The starting design was a 75-residue helical minibinder set against a universal stress protein from Synergistota. Binding changes were judged from computed structures, so every pose and outcome here is a prediction rather than a measurement.

Target sequence: MDFTEGVINMPKKMLVAVDLSKLGESVVRYGVSLSKRLDIEATFLHVIPYIWRGYEPWLPPEINQEVQEIAQKKLSYYLKKAQEQGGYQELPPHKVEILFGEPGEQIIEYAKKESMDLIVLGYKGHSALENIIVGSTASKVARYAPCSVLIYRPGHEPI

Starting binder: MSKAKRVFEELLEAFRKARSEYDKSTDEEEKKELKEFAKEIYYHLPLLFDDEGDPEFFDDDAKEELKKFKKFLEQ

Structure prediction before any mutation:
Amino acid sequence: MDFTEGVINMPKKMLVAVDLSKLGESVVRYGVSLSKRLDIEATFLHVIPYIWRGYEPWLPPEINQEVQEIAQKKLSYYLKKAQEQGGYQELPPHKVEILFGEPGEQIIEYAKKESMDLIVLGYKGHSALENIIVGSTASKVARYAPCSVLIYRPGHEPI
Amino acid sequence: MSKAKRVFEELLEAFRKARSEYDKSTDEEEKKELKEFAKEIYYHLPLLFDDEGDPEFFDDDAKEELKKFKKFLEQ
Repeated sequence: MDFTEGVINMPKKMLVAVDLSKLGESVVRYGVSLSKRLDIEATFLHVIPYIWRGYEPWLPPEINQEVQEIAQKKLSYYLKKAQEQGGYQELPPHKVEILFGEPGEQIIEYAKKESMDLIVLGYKGHSALENIIVGSTASKVARYAPCSVLIYRPGHEPI
Repeated sequence: MSKAKRVFEELLEAFRKARSEYDKSTDEEEKKELKEFAKEIYYHLPLLFDDEGDPEFFDDDAKEELKKFKKFLEQ
């Protein structure tokens, strides 16, 4: 038995950064497919921008917890849809993470801390020219990431 | 009322307040910060509309308010 692959070389890991728009659903679907085909563990991450920039009194005190719960549920729903649309009997091994902060910074920091081998994130969709976070986030991550970055374009899958 | 719809309404109220304060303000730095706060609200709204996988959950009133959001952010 060659233990080098199982003991010394940790399994490859990828970080799939998802906004929770409808375009984000296609990124989740691609991430699930890639995880199965490459036998690579995926972490599906969404970053909620800070909303307490001195305006916390204008917001309900529980707003962050409630938004986090909704984001978690929606990301889990996208994963369920990806499983159904792909015809998989079960999802490959994966993690779901919801973080707060500046999306580019949180993605880069998480990838460093977790020693990610690949970051996957979406490009602006043709109908999502209003999705500013994905565009500026993709540029920042591509520039400063600690690993390779795949900027996914729906309908133009490289693999 | 679902949790997502309730949270949407709370965020919409914060937007209305931000817009009101923006319209009253003569301080350009304050106006800039109010607009940035409104952008944060706008980016959270898509999280809230897909109650149990139905992306067309919100009603005509919510759609009209989102158009006002978009126009405000574009000025």

The binder's first helix lay against the target helix bearing Ile63, Glu66, Glu69 and Ile70. Its second helix reached from target Tyr55, Trp58 and Leu59 across to target Lys74. Each trial edited the baseline, the best binder so far, beginning with this one.

Trial 1 made p.Ala18Gly + p.Asp50Ser. Ala18 had grazed target Trp58, and Asp50 had rested on target Lys74. The model estimated that the pair diminished binding. Gly18 still grazed the ring, and Ser50 formed a backbone-mediated hydrogen bond with the lysine. Losing a negative charge beside that lysine, or loosening a helix with glycine, may have been responsible.

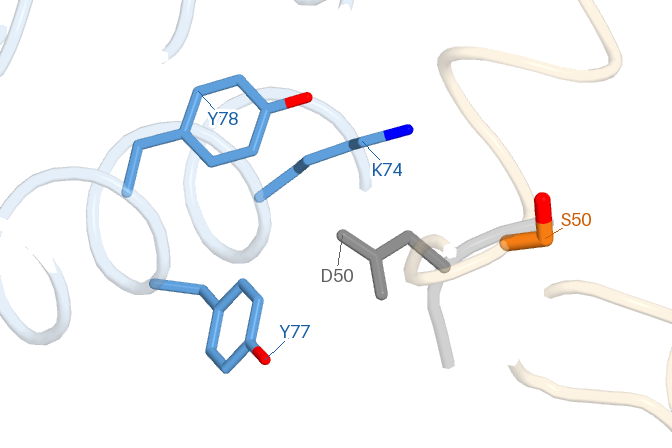
Close-up of p.Asp50Ser with target Lys74, Tyr77 and Tyr78, showing the old side chain in gray, the new one in orange and target residues in blue. These views use one predicted model apiece and draw its polar contacts as dashes; the text goes by what most predictions agree on, which may be fewer bonds.

Trial 2 made p.Val7Lys + p.Glu33Trp. Val7 had packed against target Glu66 and Ile70, while Glu33 had only brushed target Tyr55. The predicted interaction lost much of the baseline's strength. No reliable pose emerged, though a long, charged lysine plausibly fitted poorly where a compact valine had sat.

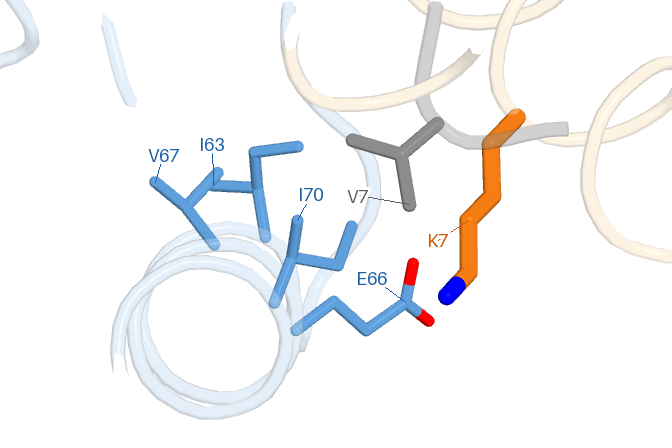
The p.Val7Lys edit with target Ile63, Glu66, Val67 and Ile70.

Trial 3 combined p.Ala4Leu + p.Val7Trp + p.Tyr43Met. Ala4 had skimmed target Ile70, Val7 had met target Glu66 and Ile70, and Tyr43 had lain on target Ile132 and Ile133. The baseline was expected to remain by far the better binder. Again the variant could not be placed with confidence. Both larger replacements for Val7 had accompanied a lost pose, suggesting limited room, although neither was tested alone.

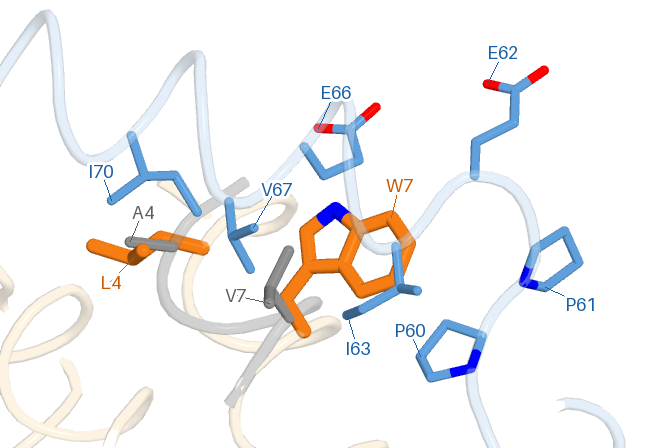
The p.Val7Trp and p.Ala4Leu edits with target Ile63, Glu66, Val67 and Ile70.

Trial 4 made p.Lys3Leu + p.Leu48Ile + p.Gly53Pro. Lys3 had formed a salt bridge with target Glu69, both Lys3 and Leu48 had touched target Ile70, and Gly53 had no steady partner. Predicted affinity turned out about unchanged, and the baseline stayed. Leu3 packed on target Glu66, Glu69 and Ile70, perhaps offsetting the lost bridge. Ile48 still met that isoleucine, and Pro53 found no partner.

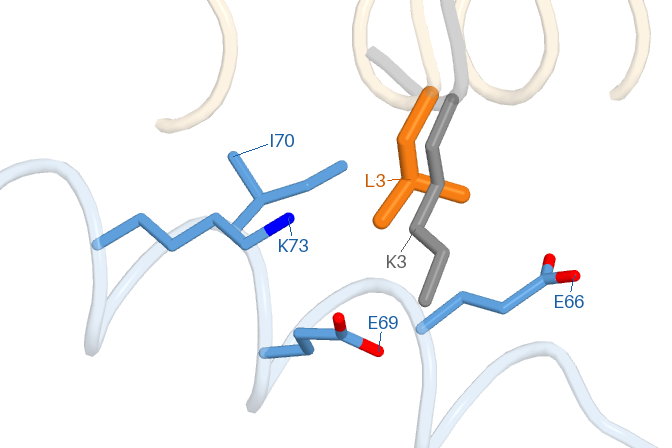
The p.Lys3Leu edit with target Glu66, Glu69, Ile70 and Lys73.

Trial 5 paired p.Ala4Asp + p.His44Ser. Ala4 had been at the edge of target Ile70, and His44 had leaned on target Pro49 and Ile51. The variant gained predicted affinity and became the baseline. Asp4 packed on target Ile70 and formed a salt bridge with target Lys73, while Ser44 had no steady contact. The new charge pair was a likely contributor, though the smaller serine may also have relieved crowding.

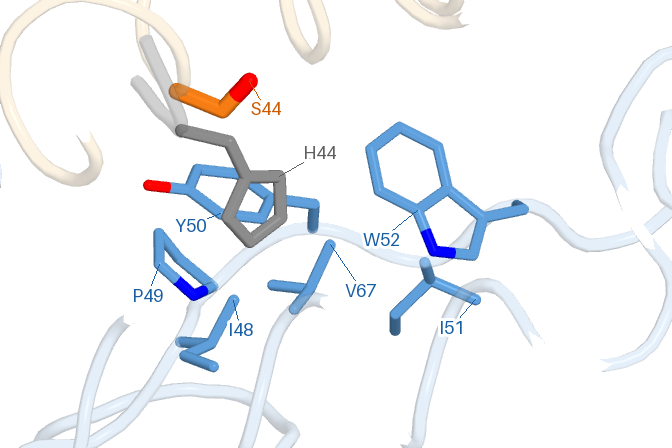
The p.His44Ser edit with target Pro49, Tyr50, Ile51 and Trp52.

Trial 6 made p.Arg6His + p.Glu40Asp. Arg6 had paired with target Glu66, and Glu40 had packed on target Ile51 and hydrogen-bonded to its backbone. Modelled affinity roughly matched the baseline, which was retained. His6 lost contact, but Asp40 met target Tyr50 and bridged to target Arg53. One salt bridge may have compensated for another.

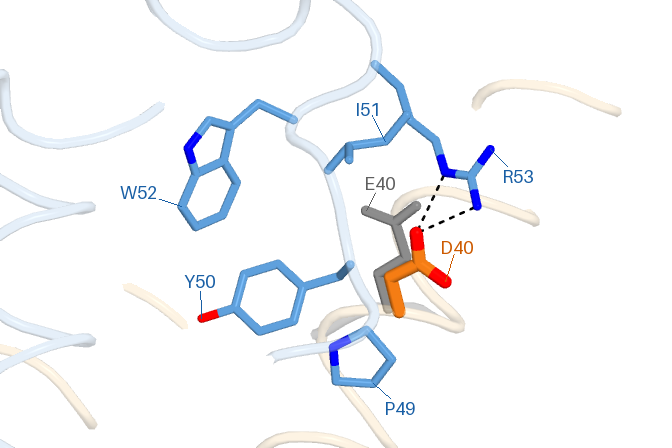
The p.Glu40Asp edit with target Tyr50, Ile51 and Arg53.

Trial 7 combined p.Lys5Glu + p.Pro46Met + p.Gly53Phe. Of the old residues, only Pro46 had a steady contact, with target Leu129. The model estimated that these edits boosted binding, and all were carried forward. Glu5 and Met46 had no steady partners, but Phe53 lay against target Lys73, Lys74 and Tyr77. Binder Glu52 also gained a salt bridge to target Lys81. An aromatic ring can cover a tyrosine and the hydrocarbon stems of lysines, which probably helped, although removing a helical proline could also have mattered.

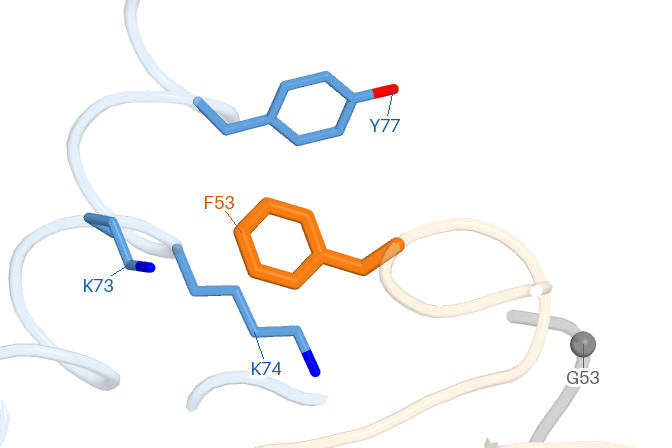
The p.Gly53Phe edit with target Lys73, Lys74 and Tyr77, with the old binder laid onto the new pose.

Trial 8 made p.Lys17Asn + p.Ala62Thr. Lys17 had rested on target Trp58, and Ala62 had no steady target contact. The computed interaction lost strength against the baseline. Asn17 still touched the tryptophan and Thr62 remained out of contact, so the contacts offered no clear explanation.

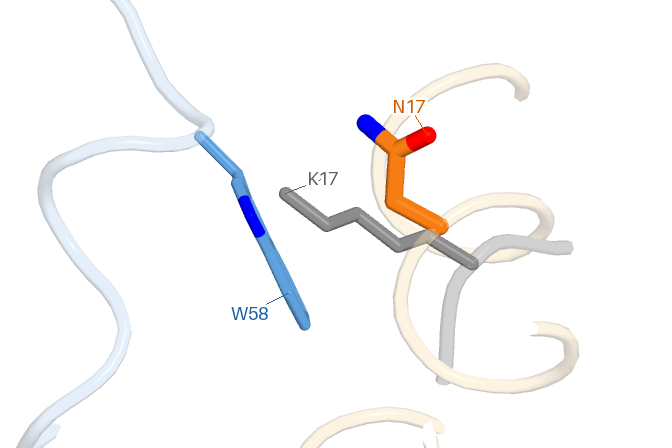
The p.Lys17Asn edit with target Trp58.

Trial 9 paired p.Glu40Gln + p.Leu48Ile. Glu40 had touched target Ile51, and Leu48 by now nestled among target Val67, Ile70 and Ala71. The baseline was predicted to stay the better binder. Gln40 shifted to target Tyr50, and Ile48 reached only target Ile70. Isoleucine branches closer to the backbone than leucine, which may have mattered more here than in trial 4, when the leucine had been less engaged.

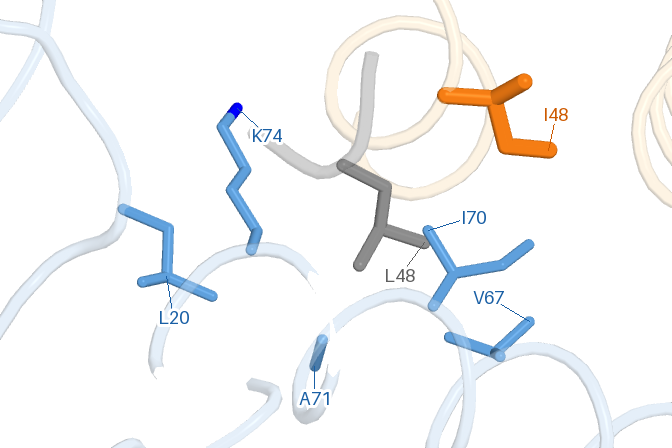
The p.Leu48Ile edit with target Val67, Ile70 and Ala71.

Trial 10 made p.Leu48Met + p.Phe49Asp. Leu48 had occupied the patch of target Val67, Ile70 and Ala71, with Phe49 also on that isoleucine. Predicted affinity turned out far lower. Met48 kept only target Ile70, and Asp49 hardly reached target Lys74. The pair probably left a hydrophobic surface poorly covered.

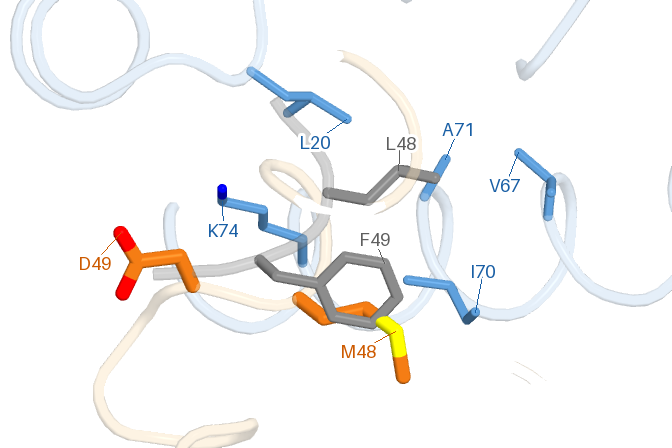
The p.Leu48Met and p.Phe49Asp edits with target Val67, Ile70, Ala71 and Lys74.

Trial 11 combined p.Lys3Leu + p.Lys17Asn + p.Glu40Gln. Lys3 had bridged to target Glu69, while Lys17 and Glu40 had touched target Trp58 and Ile51, respectively. The variant lost predicted affinity. Leu3 packed on target Glu66 and Glu69, Asn17 stayed on the tryptophan, and Gln40 moved to target Tyr50. Since Leu3 had been tolerated earlier, the missing bridge was not an obvious sole cause.

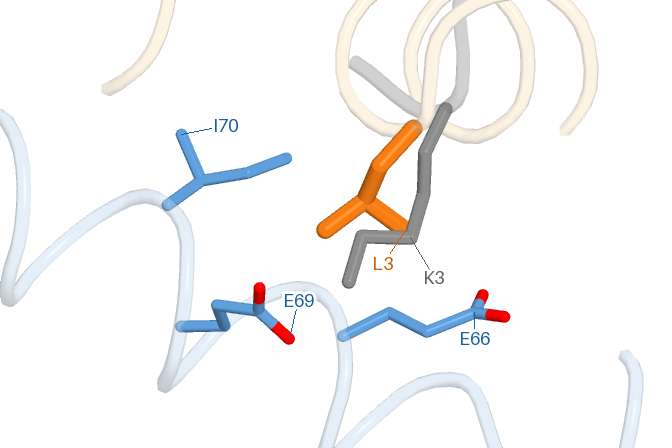
The p.Lys3Leu edit with target Glu66, Glu69 and Ile70.

Trial 12 made p.Glu40Lys + p.Glu52Ile. Glu40 had lain on target Ile51. Glu52 had bridged to target Lys22 and Lys81 and hydrogen-bonded to target Tyr77, despite sitting near target Glu25. Modelled affinity decreased relative to the baseline. Lys40 kept its contact, but Ile52 merely grazed target Lys22. Losing the polar network was a likely cost, as isoleucine offers neither charge nor side-chain hydrogen bonds.

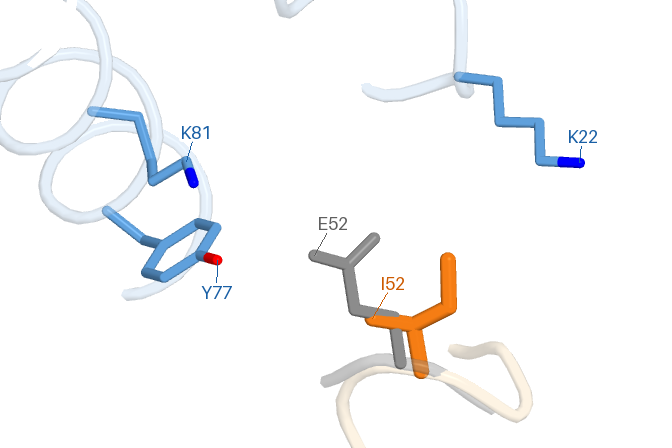
The p.Glu52Ile edit with target Lys22, Tyr77 and Lys81.

Trial 13 combined p.Lys17Asn + p.Glu40Gln + p.Lys68Ser. Lys17 had met target Trp58, Glu40 had met target Ile51, and Lys68 had no steady partner. The model estimated that binding diminished. Asn17 held its contact, Ser68 made none, and Gln40 only brushed target Tyr50 and Ile51. Every variant lacking an acid at binder position 40 had fallen behind, whereas the aspartate variant had held level, hinting at a preference for negative charge.

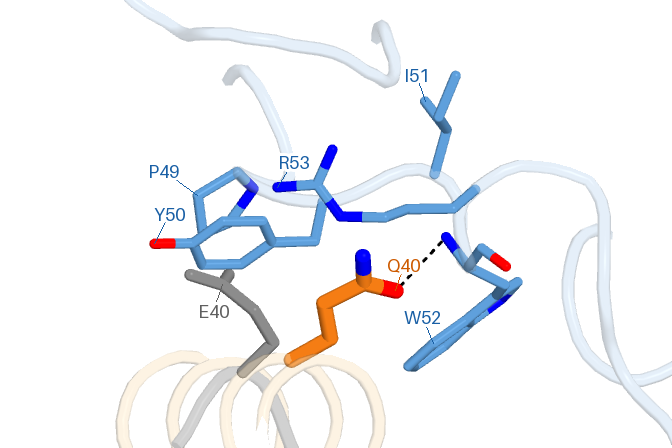
The p.Glu40Gln edit with target Tyr50, Ile51, Trp52 and Arg53.

Trial 14 paired p.Glu33Val + p.Ile41Met. Glu33 had skimmed target Tyr55, and Ile41 had packed against target Trp52 and Leu59. The predicted interaction weakened sharply against the baseline. Val33 remained peripheral, Met41 lost the tryptophan, and binder Glu52 lost its bridge to target Lys81. Flexible methionine may have supported the target loop less well than isoleucine.

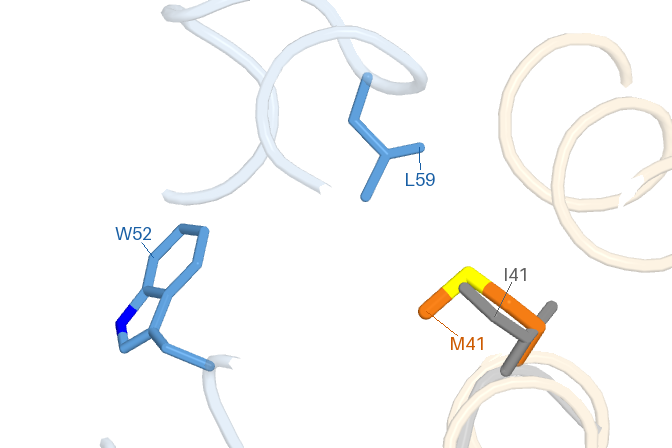
The p.Ile41Met edit with target Trp52 and Leu59.

Trial 15 made p.Leu48Ile + p.Phe53Gly. Leu48 had contacted target Val67, Ile70 and Ala71, and Phe53 had covered target Lys73, Lys74 and Tyr77. The baseline was expected to bind far better than this variant. Ile48 retained only target Ile70, and Gly53 had no steady contact. Thinning the packing at two neighboring sites probably outweighed the salt bridges gained elsewhere.

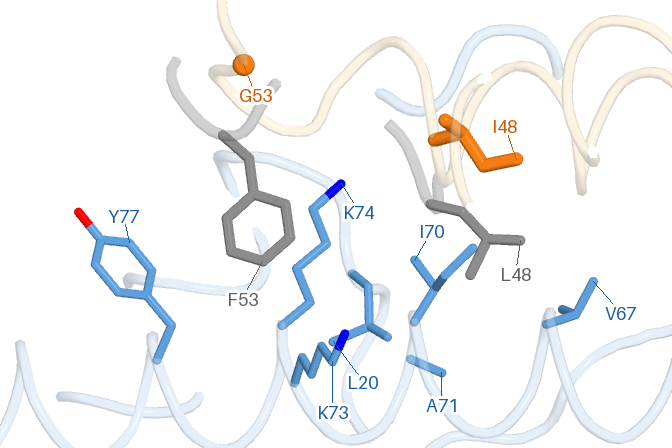
The p.Leu48Ile and p.Phe53Gly edits with target Val67, Ile70, Ala71, Lys73, Lys74 and Tyr77.

Trial 16 combined p.Asp4Trp + p.Glu21Phe + p.Ile41Lys. Asp4 had touched target Ile70 and bridged to target Lys73, Glu21 had rested on target Trp58, and Ile41 had met target Trp52 and Leu59. Computed affinity turned out lower. The new aromatics kept the old packing partners, but the bridge was gone, and Lys41 only grazed target Tyr50 and Leu59. Like methionine, lysine seemed a poor substitute for a compact hydrophobic group there.

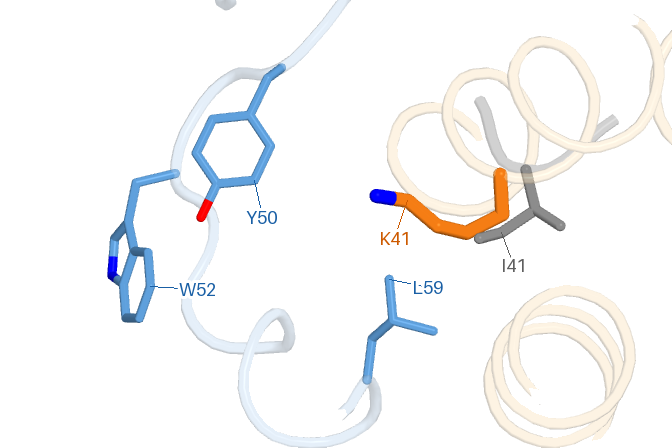
The p.Ile41Lys edit with target Tyr50, Trp52 and Leu59.

Trial 17 made p.Phe53Gly + p.Phe57Leu + p.Ala62Thr. Phe53 had lain across target Lys73, Lys74 and Tyr77, while the other two residues had no steady target contacts. The variant lost predicted affinity. None of the replacements engaged the target. Removal of the Phe53 ring was the most direct explanation, though effects on the binder's own fold could not be excluded.

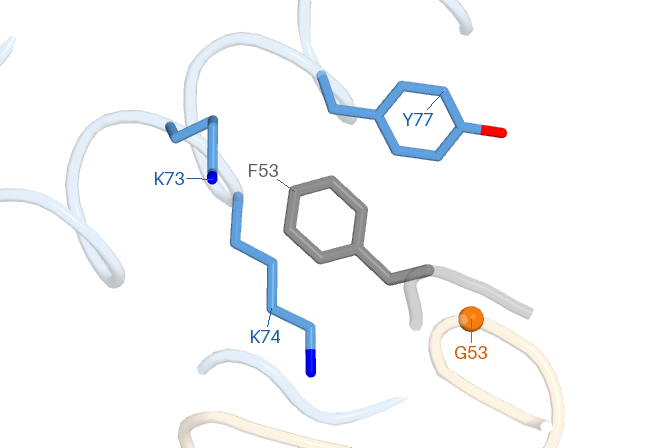
The p.Phe53Gly edit with target Lys73, Lys74 and Tyr77.

Trial 18 paired p.Lys17Asn + p.Asp54Asn. Lys17 had packed on target Trp58, and Asp54, in a loop, had no steady partner. Modelled affinity increased, and this variant became the baseline. Asn17 kept the tryptophan and Asn54 made no contact, while binder Ala14 gained target Leu59 and binder Phe37 traded target Tyr55 for Glu56. The contacts did not explain the gain well. Asn17 had also appeared in variants that fell behind, so its accompanying edits evidently mattered.

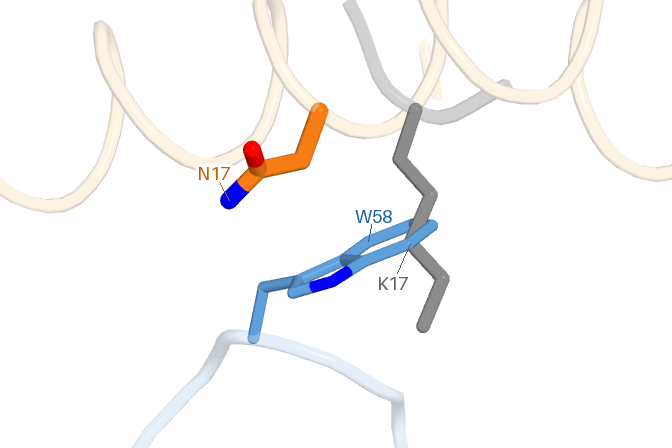
The p.Lys17Asn edit beside target Trp58.

Trial 19 made p.Phe37Val + p.Leu48Glu. Phe37 had spanned target Trp52, Glu56, Trp58 and Leu59, and Leu48 had sat among target Val67, Ile70 and Ala71. The model estimated that binding fell steeply. Val37 barely reached the target loop, and Glu48 hydrogen-bonded to target His46 but kept only target Val67 from its old patch. Shrinking one hydrophobic anchor and charging another probably cost far more than a hydrogen bond could repay.

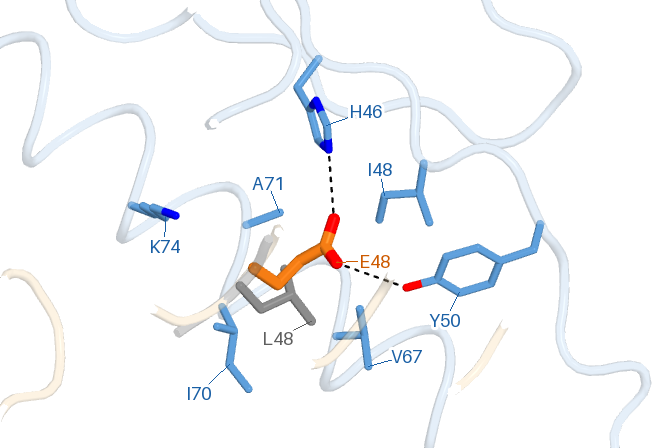
The p.Leu48Glu edit with target His46, Val67, Ile70 and Ala71.

The best design overall came from trial 18 and carried p.Ala4Asp + p.Lys5Glu + p.Lys17Asn + p.His44Ser + p.Pro46Met + p.Gly53Phe + p.Asp54Asn. It was predicted to bind far better than the start, with a confidently modelled interface.

Final binder: MSKDERVFEELLEAFRNARSEYDKSTDEEEKKELKEFAKEIYYSLMLLFDDEFNPEFFDDDAKEELKKFKKFLEQ

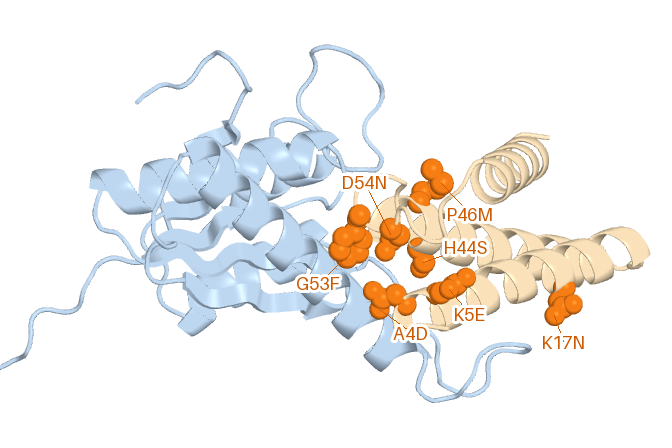
The whole final complex, with the target in pale blue, the binder in pale orange and side chains that differ from the start as orange spheres.

The predictions favored hydrophobic side chains of the right shape, bordered by complementary charges, although edits always came in groups and individual roles remain inferences. On the target helix, they favored a compact binder Val7 against Glu66 and Ile70, binder Leu48 among Val67, Ile70 and Ala71, and binder Phe49 on Ile70. An aromatic ring at binder position 53 suited target Lys73, Lys74 and Tyr77. Binder Phe37 and Ile41 suited the target loop around Trp52 and Leu59.

Around this core, the predictions favored acids facing target lysines: binder Asp4 toward Lys73, Asp50 toward Lys74, and Glu52 toward Lys22 and Lys81. They also leaned toward an acid at binder position 40, with a small serine at 44, both meeting target Tyr50 in the final pose. The salt bridges from binder Lys3 and Arg6 appeared more negotiable. The changes to avoid were enlarging Val7, shrinking Phe37 or Phe53, putting long flexible or charged side chains at binder positions 41 and 48, swapping a well-seated Leu48 for isoleucine, and removing the acids that faced the target's lysines.